Nanobody variants against a CopG domain protein

The target is the CopG domain DNA-binding protein from Cyanophyceae.

Target sequence: MSTSITLNLPDQLYRRAQNLAQLINRDINDILIEAINLSFIQTEDLSRVDSLSDQEVIRLTQLEMEPNQDERLSQLLEQQQAGLLNDTERGELWSLMQIYQTLLLQKAQGLNEAVHRGLIQPLSS

Starting nanobody, numbered sequentially rather than by an antibody scheme: QLQLVESGGGLVQAGGSMRLSCAASRNVALSEMGWHRQAPGKQRELVAKILYGVPDYADSVKGRFTISRDNTKNTVYLQMNSLKVEDTAVYYCAARKPLFAGDYWGQGTQVTVSS

The two are predicted to dock like this:
């Protein structure tokens, strides 16, 4: 069962979503739906981040993608640019992109909480 | 290891144009790419950056400079138009990977604008 809605996206948001969709060869609607799902996970994680120790919060601010996964993700993106991905590799790329996005969200939640607690200074532009 | 190599710098007359290139040794599609510059005796300053095709510019270069990227070549460009003497600096390419510590920097390319 699904419900349809219509959204007016700010131009910058639309371009970013479209560029990402093209990068990983997915429909923009799928990208937007996944971003909404990650936002719900962020809300739940934010509640749990409130209960974390200062050390645990700082560890979130230092999250990195595992080096072998990062290298593999880079290789798959290079192969996609060259038009050389097979079906198995496209699935692997999608899976690594989901890991990447999950880690990015968790790190952002940790950074926000660390700034809120005064453990780090906000990043300046 | 990600390596960044700048090219395209040199001497140019005021009012002229120049295009800088930055070649990345690895895929940088998920990285924020940028150009910084450092004039003699001054601190390094951001000139332009680009993430997922969305550029952002320092006020001093808006309307004159354009950052772009070609993901098929892992290359980032800085088109500099209407150059002024105060644009004279060493220009550095930079990449920031959100899930890695630290930034990656090129060695820089000299841009000299003569009056």
């Amino acid at each position: 069962m699904s419900t349809s809605i219509t959204l007016n996206l700010p131009d910058q948001l639309y371009r970013r979503a479209q560029n990402l969709a093209q990068l990983i060869n997915r429909d923009i609607n799928d990208i937007l739906i996944e971003a909404i799902n990650l936002s719900f996970i962020q809300t739940e994680d934010l509640s749990r981040v409130d209960s974390l120790s200062d050390q645990e919060v700082i560890r979130l601010t230092q999250l990195e993608m595992e080096p072998n996964q990062d290298e593999r993700l880079s290789q798959l993106l290079e192969q996609q640019q060259a038009g050389l991905l097979n079906d198995t590799e496209r699935g692997e790329l999608w899976s690594l992109m989901q890991i990447y996005q999950t880690l990015l969200l968790q790190k952002a939640q940790g950074l926000n909480e660390a700034v809120h607690r005064g453990l780090i200074q906000p990043l300046s532009s | 290891q990600l390596q960044l190599v700048e090219s395209g710098g040199g001497l140019v007359q005021a009012g002229g144009s120049m295009r800088l290139s930055c070649a990345a040794s690895r895929n940088v599609a998920l990285s924020e790419m940028g150009w910084h510059r450092q004039a003699p005796g001054k601190q390094r300053e951001l000139v332009a950056k680009i993430l997922y095709g969305v550029p952002d510019y320092a006020d001093s270069v808006k309307g004159r400079f354009t950052i772009s990227r070609d993901n098929t070549k892992n290359t980032v460009y800085l088109q500099m138009n209407s150059l002024k003497v105060e644009d004279t600096a060493v220009y550095y390419c930079a990449a920031r990977k959100p899930l890695f510590a630290g930034d990656y920097w090129g060695q820089g390319t000299q841009v000299t604008v003569s009056s």

All structures and all shifts in binding described here are computed predictions, and none has been checked by measurement.

Round 1. What happens when the binder's Ala101, in the CDR3 loop, is changed to Pro?

Prediction: The variant is about as likely to bind as the start, by the model. Alanine makes a backbone hydrogen bond to the target's Glu64. Proline, which has no backbone NH, rests against that residue instead, and the binder's Val54 loses contact with the target's Gln12. The exchange appears even, and the starting design remains the baseline.

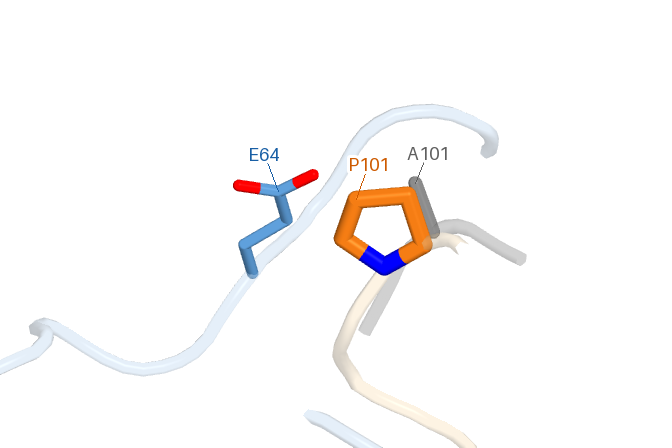
Ala101 to Pro beside the target's Glu64, with the old side chain gray, the new one orange and the target blue. Only one of the repeated predictions is pictured each time, with dashes for its possible hydrogen bonds; the discussion ignores those that don't recur across predictions.

Round 2. What about Tyr52 to Phe in CDR2, together with Ala101 to Pro?

Prediction: The model rates this pair more likely to bind. Without its hydroxyl, the ring at 52 leaves the target's Arg16 for the nonpolar Leu104, while the backbone still bonds to the target's Asn19. Pro101 again lies against the target's Glu64. Elsewhere, the binder's Arg26 settles against the target's Glu78, and the binder's Asn74 gains a hydrogen bond to the target's Gln81. Since proline alone is neutral, Phe52 probably contributes, by itself or in combination. Both edits enter the baseline.

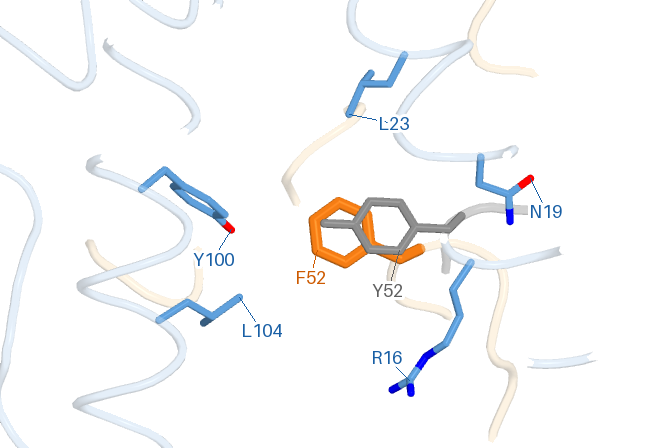
Tyr52 to Phe, with the target's Arg16, Asn19 and Leu104.

Round 3. How does the binder fare with Asn27 to Ser in CDR1 and Leu99 to Val in CDR3?

Prediction: It is far less likely to bind, according to the model, which cannot place it reliably. In the baseline, Asn27 touches the target's Leu77 and Glu78 and hydrogen-bonds to Glu78 and Gln81. Leu99 sits among the target's Glu64, Met65, Tyr100, Leu103, Leu104 and Lys107, pairing backbones with Met65. Both replacements are shorter and may fail to reach these partners, but their effects cannot be separated. Neither is kept.

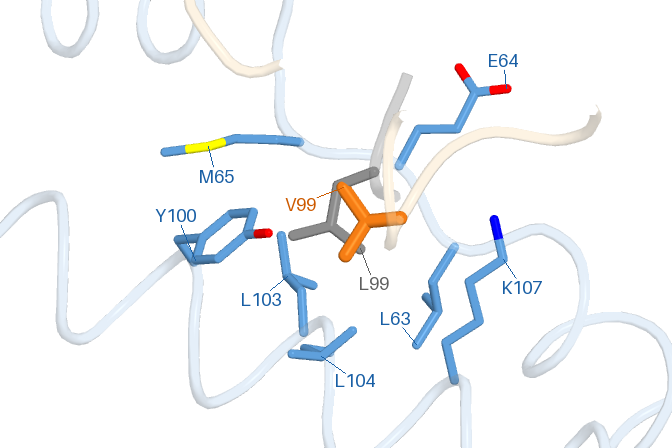
Leu99 to Val among the target's Met65, Tyr100, Leu103 and Leu104.

Round 4. What does changing Phe52 to Asn do?

Prediction: Binding becomes more likely, by the model. Phenylalanine contacts the target's Leu104 and bonds through its backbone to Asn19, whereas the small, polar asparagine only grazes the target's Arg16. The contacts do not explain the gain, though they suggest that this CDR2 position needs no aromatic ring. Asn52 joins the baseline.

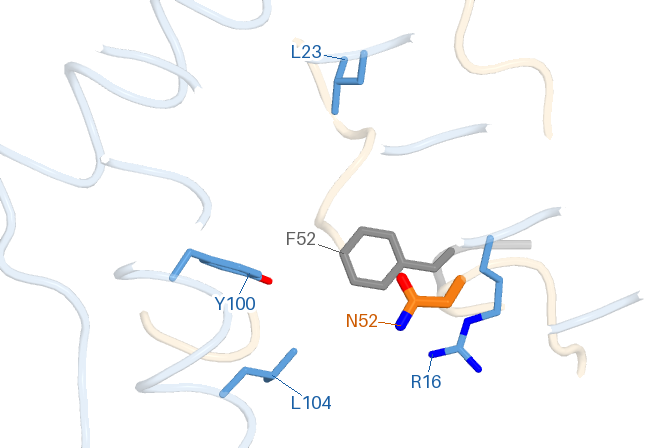
Phe52 to Asn, with the target's Arg16, Leu23, Tyr100 and Leu104.

Round 5. What if Leu30 in CDR1 is changed to Trp?

Prediction: The model finds this variant far less likely to bind and gives it no dependable placement. Leucine fits against a hydrophobic patch formed by the target's helical residues Leu73, Leu77, Met97 and Tyr100. Tryptophan is also hydrophobic, but its rigid double ring is probably too bulky for the space. The baseline keeps Leu30.

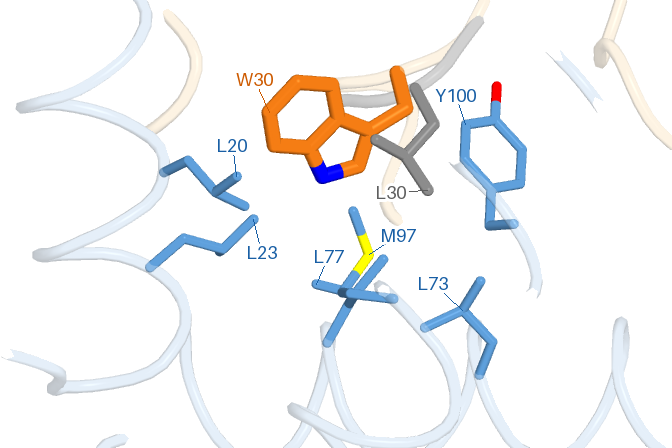
Leu30 to Trp, laid onto the earlier design's pose, with the target's Leu73, Leu77, Met97 and Tyr100.

Round 6. What comes of pairing Arg26 to Glu in CDR1 with Leu99 to Met?

Prediction: By the model, binding is far less likely, and the shape of the complex is uncertain. Arg26 forms salt bridges with the target's Glu71 and Glu78, so a glutamate there would face like charges. Methionine is nonpolar but longer and more flexible than leucine, and may fit the pocket around position 99 poorly. Either edit could be responsible, and both are dropped.

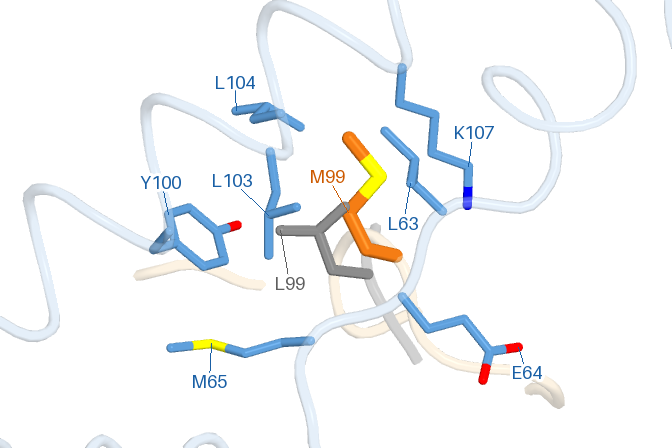
Leu99 to Met, laid onto the earlier design's pose, with the target's Met65, Tyr100, Leu103 and Leu104.

Round 7. How does the binder respond to Phe100 to Arg in CDR3?

Prediction: It is far more likely to bind, by the model. Phenylalanine simply leans on the target's Asp70. Arginine keeps that contact and adds a salt bridge with the target's Glu64, a hydrogen bond to the backbone of Met65 and contact with Pro67. A long, positive hydrogen-bond donor seems to suit this acidic stretch much better than a nonpolar ring. Arg100 is carried into the baseline.

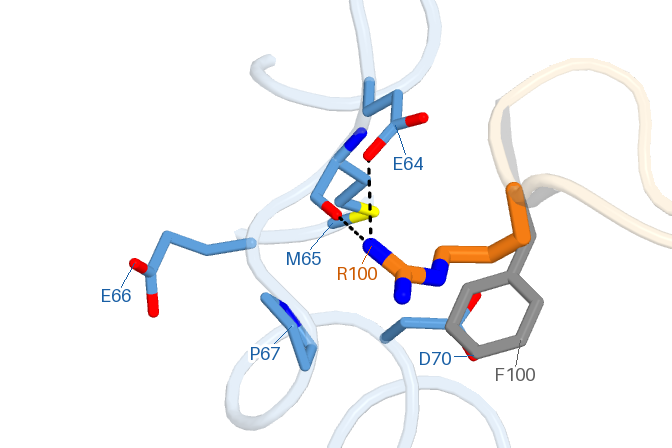
Phe100 to Arg, with the target's Glu64, Met65, Pro67 and Asp70.

Round 8. What is the effect of Asn27 to Arg along with Leu99 to Arg?

Prediction: The pair leaves the nanobody far less likely to bind in the model, with no trustworthy arrangement on the target. Arginine at 99 would bring a charge into a largely hydrophobic pocket, and at 27 it may be too long to reproduce asparagine's hydrogen bond to the target's Gln81. Neither explanation is tested separately, and the baseline stands.

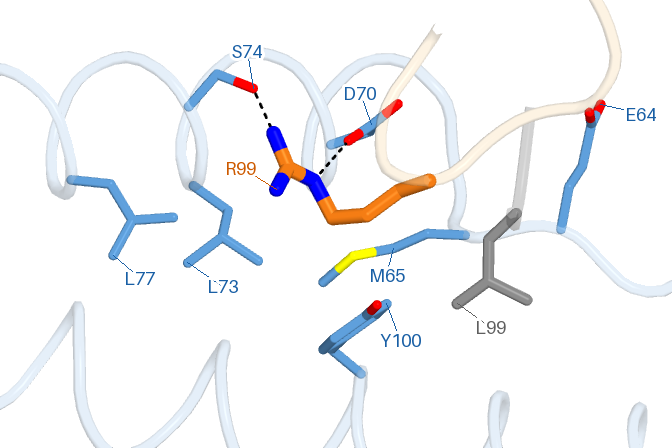
Leu99 to Arg, with the target's Glu64, Met65, Asp70, Leu73 and Tyr100.

Round 9. What follows from Lys97 to Gly in CDR3?

Prediction: Modelled binding is far less likely. Lysine forms a salt bridge with the target's Asp70, while glycine makes no lasting contact. The binder's Arg100 turns to bond with the target's Asp70 and Ser74, giving up Glu64, Met65 and Pro67. Lys97 may therefore both satisfy Asp70 and leave Arg100 free for its other partners, and glycine may also loosen the loop. Lys97 stays.

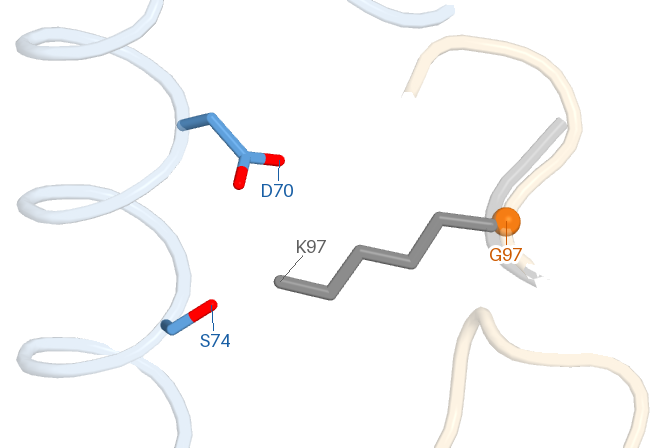
Lys97 to Gly near the target's Asp70 and Ser74.

Round 10. Where does Arg26 to Gln leave the design?

Prediction: It is less likely to bind than the baseline, by the model. Glutamine hydrogen-bonds to the target's Glu71 but, being neutral, cannot replace the salt bridges to Glu71 and Glu78. The binder's Asn74 also loses its bond to the target's Gln81. Positive charge appears to matter beside this acidic helix, and Arg26 is retained.

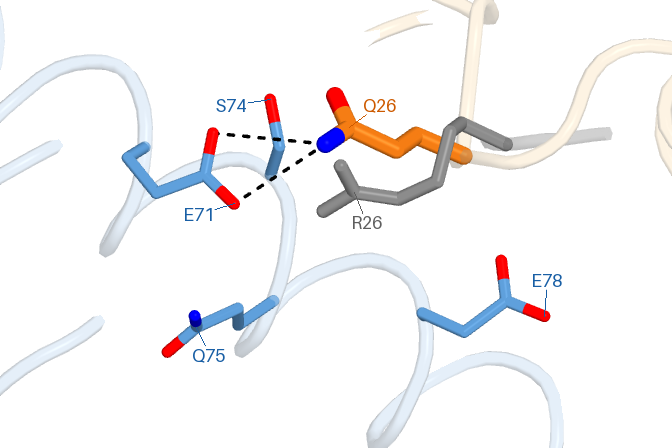
Arg26 to Gln, with the target's Glu71, Ser74, Gln75 and Glu78.

Round 11. What happens with Leu99 to Ile on its own?

Prediction: The model judges it far less likely to bind. Isoleucine occupies much the same pocket, touching the target's Lys107 instead of Leu104, but the backbone pairing with Met65 disappears. Next door, the binder's Arg100 trades its bonds with the target's Glu64 and Met65 for a salt bridge with Asp70. Isoleucine has leucine's size but branches closer to the backbone, which plausibly pushes the loop out of alignment. The baseline keeps Leu99.

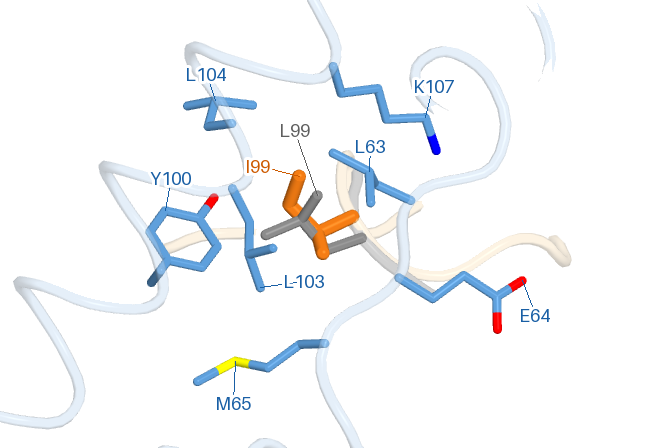
Leu99 to Ile among the target's Glu64, Met65, Tyr100, Leu104 and Lys107.

Round 12. How does Arg100 to His compare with the baseline?

Prediction: This variant is less likely to bind, in the model's estimate. Histidine only brushes the target's Asp70, and arginine's links to Glu64, Met65 and Pro67 are gone. Shorter and mostly uncharged, it probably lacks both the reach and the attraction. A new backbone hydrogen bond from the binder's Asn52 to the target's Asn19 does not make up the difference, so Arg100 remains.

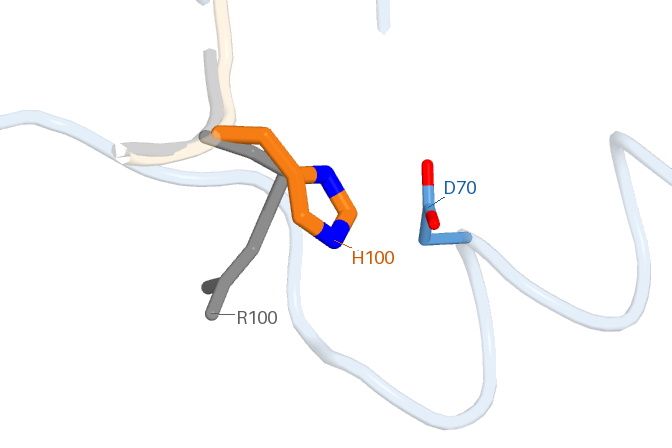
Arg100 to His beside the target's Asp70, with the old binder laid onto the new pose.

Round 13. What do Asn27 to Tyr and Leu99 to Asp do together?

Prediction: They make binding far less likely, by the model, and no convincing complex emerges. Aspartate would put a negative charge where leucine meets the target's Tyr100, Leu103 and Leu104, close to the acidic Glu64. Tyrosine may crowd asparagine's place beside the target's Leu77 and Glu78. The share due to each is unknown, and neither goes forward.

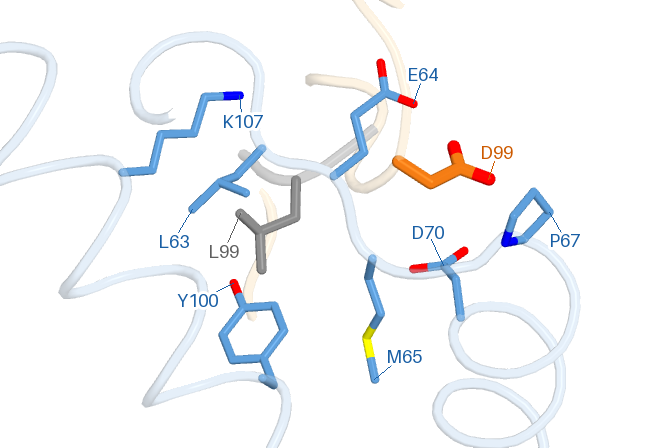
Leu99 to Asp, laid onto the earlier design's pose, with the target's Glu64, Met65, Tyr100 and Lys107.

Round 14. What if Pro101 is changed to Lys?

Prediction: The model considers the result less likely to bind. Lysine keeps proline's contact with the target's Glu64 and adds a backbone hydrogen bond to it, but forms no salt bridge. Meanwhile the binder's Arg100 loses its hydrogen bond to the backbone of the target's Met65. Disturbing that neighbour may cost more than the new bond returns. Pro101 stays in the baseline.

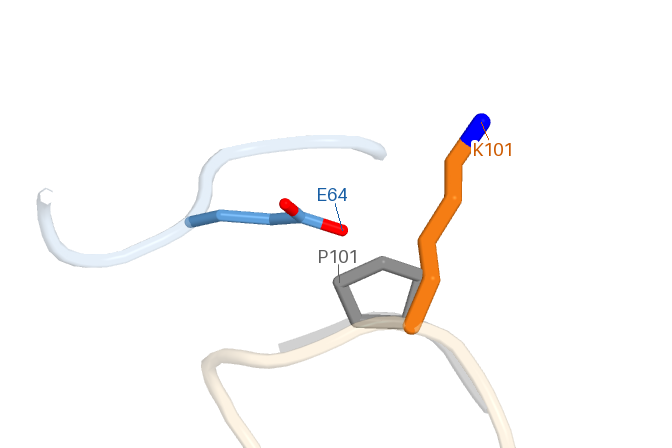
Pro101 to Lys beside the target's Glu64, with the old binder laid onto the new pose.

Round 15. How do Leu30 to Ile and Leu99 to Ala fare as a pair?

Prediction: The nanobody is far less likely to bind, by the model, and its position on the target is unresolved. Alanine would leave much of the pocket by the target's Leu103 and Leu104 empty, while isoleucine would present a different shape to the target's Leu73, Leu77 and Met97. Both hydrophobic contacts change at once, so neither edit can be singled out. The baseline is unchanged.

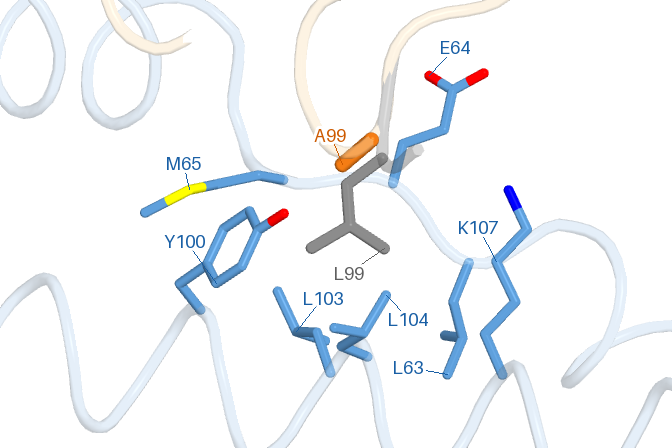
Leu99 to Ala, laid onto the earlier design's pose, with the target's Met65, Tyr100, Leu103 and Leu104.

Round 16. What is the effect of Pro98 to Phe in CDR3?

Prediction: In the model, the edit makes binding far less likely. Phenylalanine preserves proline's backbone hydrogen bond to the target's Lys107 and adds side-chain contact with Leu104, Lys107 and Leu111, so the contacts do not account for the loss. One possibility is that proline's rigid ring holds the loop in shape between the binder's Lys97 and Leu99. Pro98 is kept.

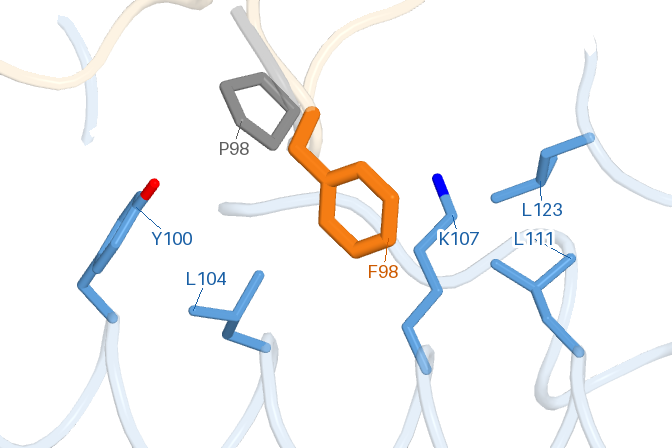
Pro98 to Phe, with the target's Leu104, Lys107 and Leu111.

Round 17. What does Arg100 to Gly do?

Prediction: The design becomes less likely to bind, according to the model. With no side chain, glycine has only a faint contact with the target's Glu64 in place of arginine's salt bridge and its contacts with Met65, Pro67 and Asp70. The binder's Leu99 also stops nestling against the target's Met65. This again points to the value of arginine's length and charge, and the edit is not kept.

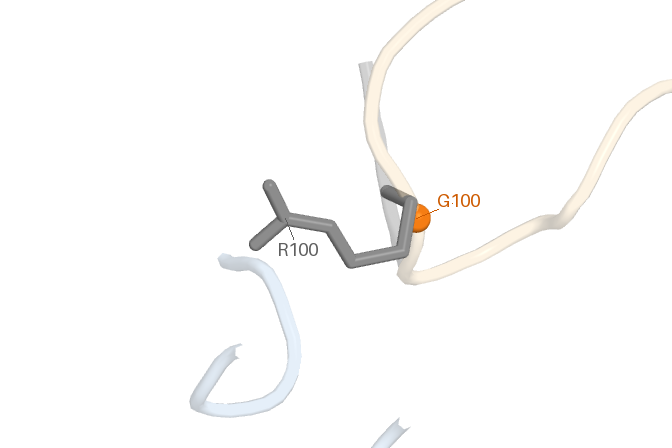
Arg100 to Gly, with the old binder laid onto the new pose and no target residue near enough to draw.

The best design overall is the baseline set in round 7. It differs from the start by Tyr52 to Asn, Phe100 to Arg and Ala101 to Pro. By the model it is far more likely to bind than the start, and its interface is predicted with confidence.

Final sequence: QLQLVESGGGLVQAGGSMRLSCAASRNVALSEMGWHRQAPGKQRELVAKILNGVPDYADSVKGRFTISRDNTKNTVYLQMNSLKVEDTAVYYCAARKPLRPGDYWGQGTQVTVSS

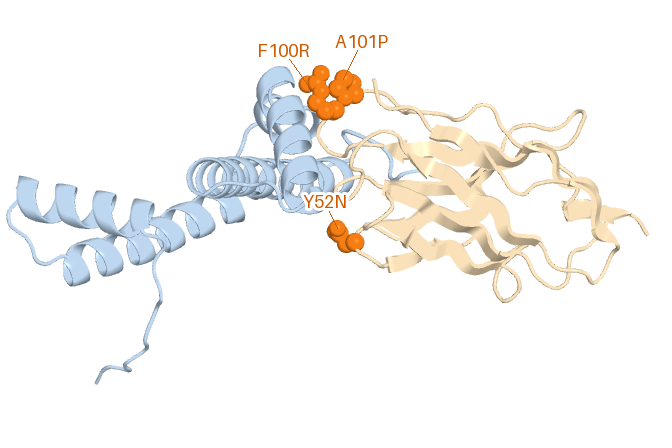
The whole final complex, with the target pale blue, the binder pale orange and its changed side chains Asn52, Arg100 and Pro101 as orange spheres.

What does this target want from a binder? The predictions favor positive side chains facing its acidic residues: the binder's Arg26 at the target's Glu71 and Glu78, Lys97 at Asp70, and Arg100 at Glu64. They also favor leucine at binder positions 30 and 99, the first against the target's Leu73, Leu77, Met97 and Tyr100, the second among Tyr100, Leu103 and Leu104 with its backbone paired to Met65.

Around this core, the favored design keeps Pro98 and reaches the target's Gln81 through Asn27 and the framework residues Asn71, Thr72 and Asn74, although Asn27 is never varied alone. At binder position 52, small, polar asparagine ranks above the aromatic residues tried, and at 101 proline is about level with alanine and ahead of lysine.

The predictions argue against removing any of those positive charges, putting a bulky ring at 30 or 98, or replacing Leu99, even with its isomer isoleucine. Extra contacts alone do not ensure a better predicted binder, and matching charge and preserving the fit of CDR3 appear to matter more.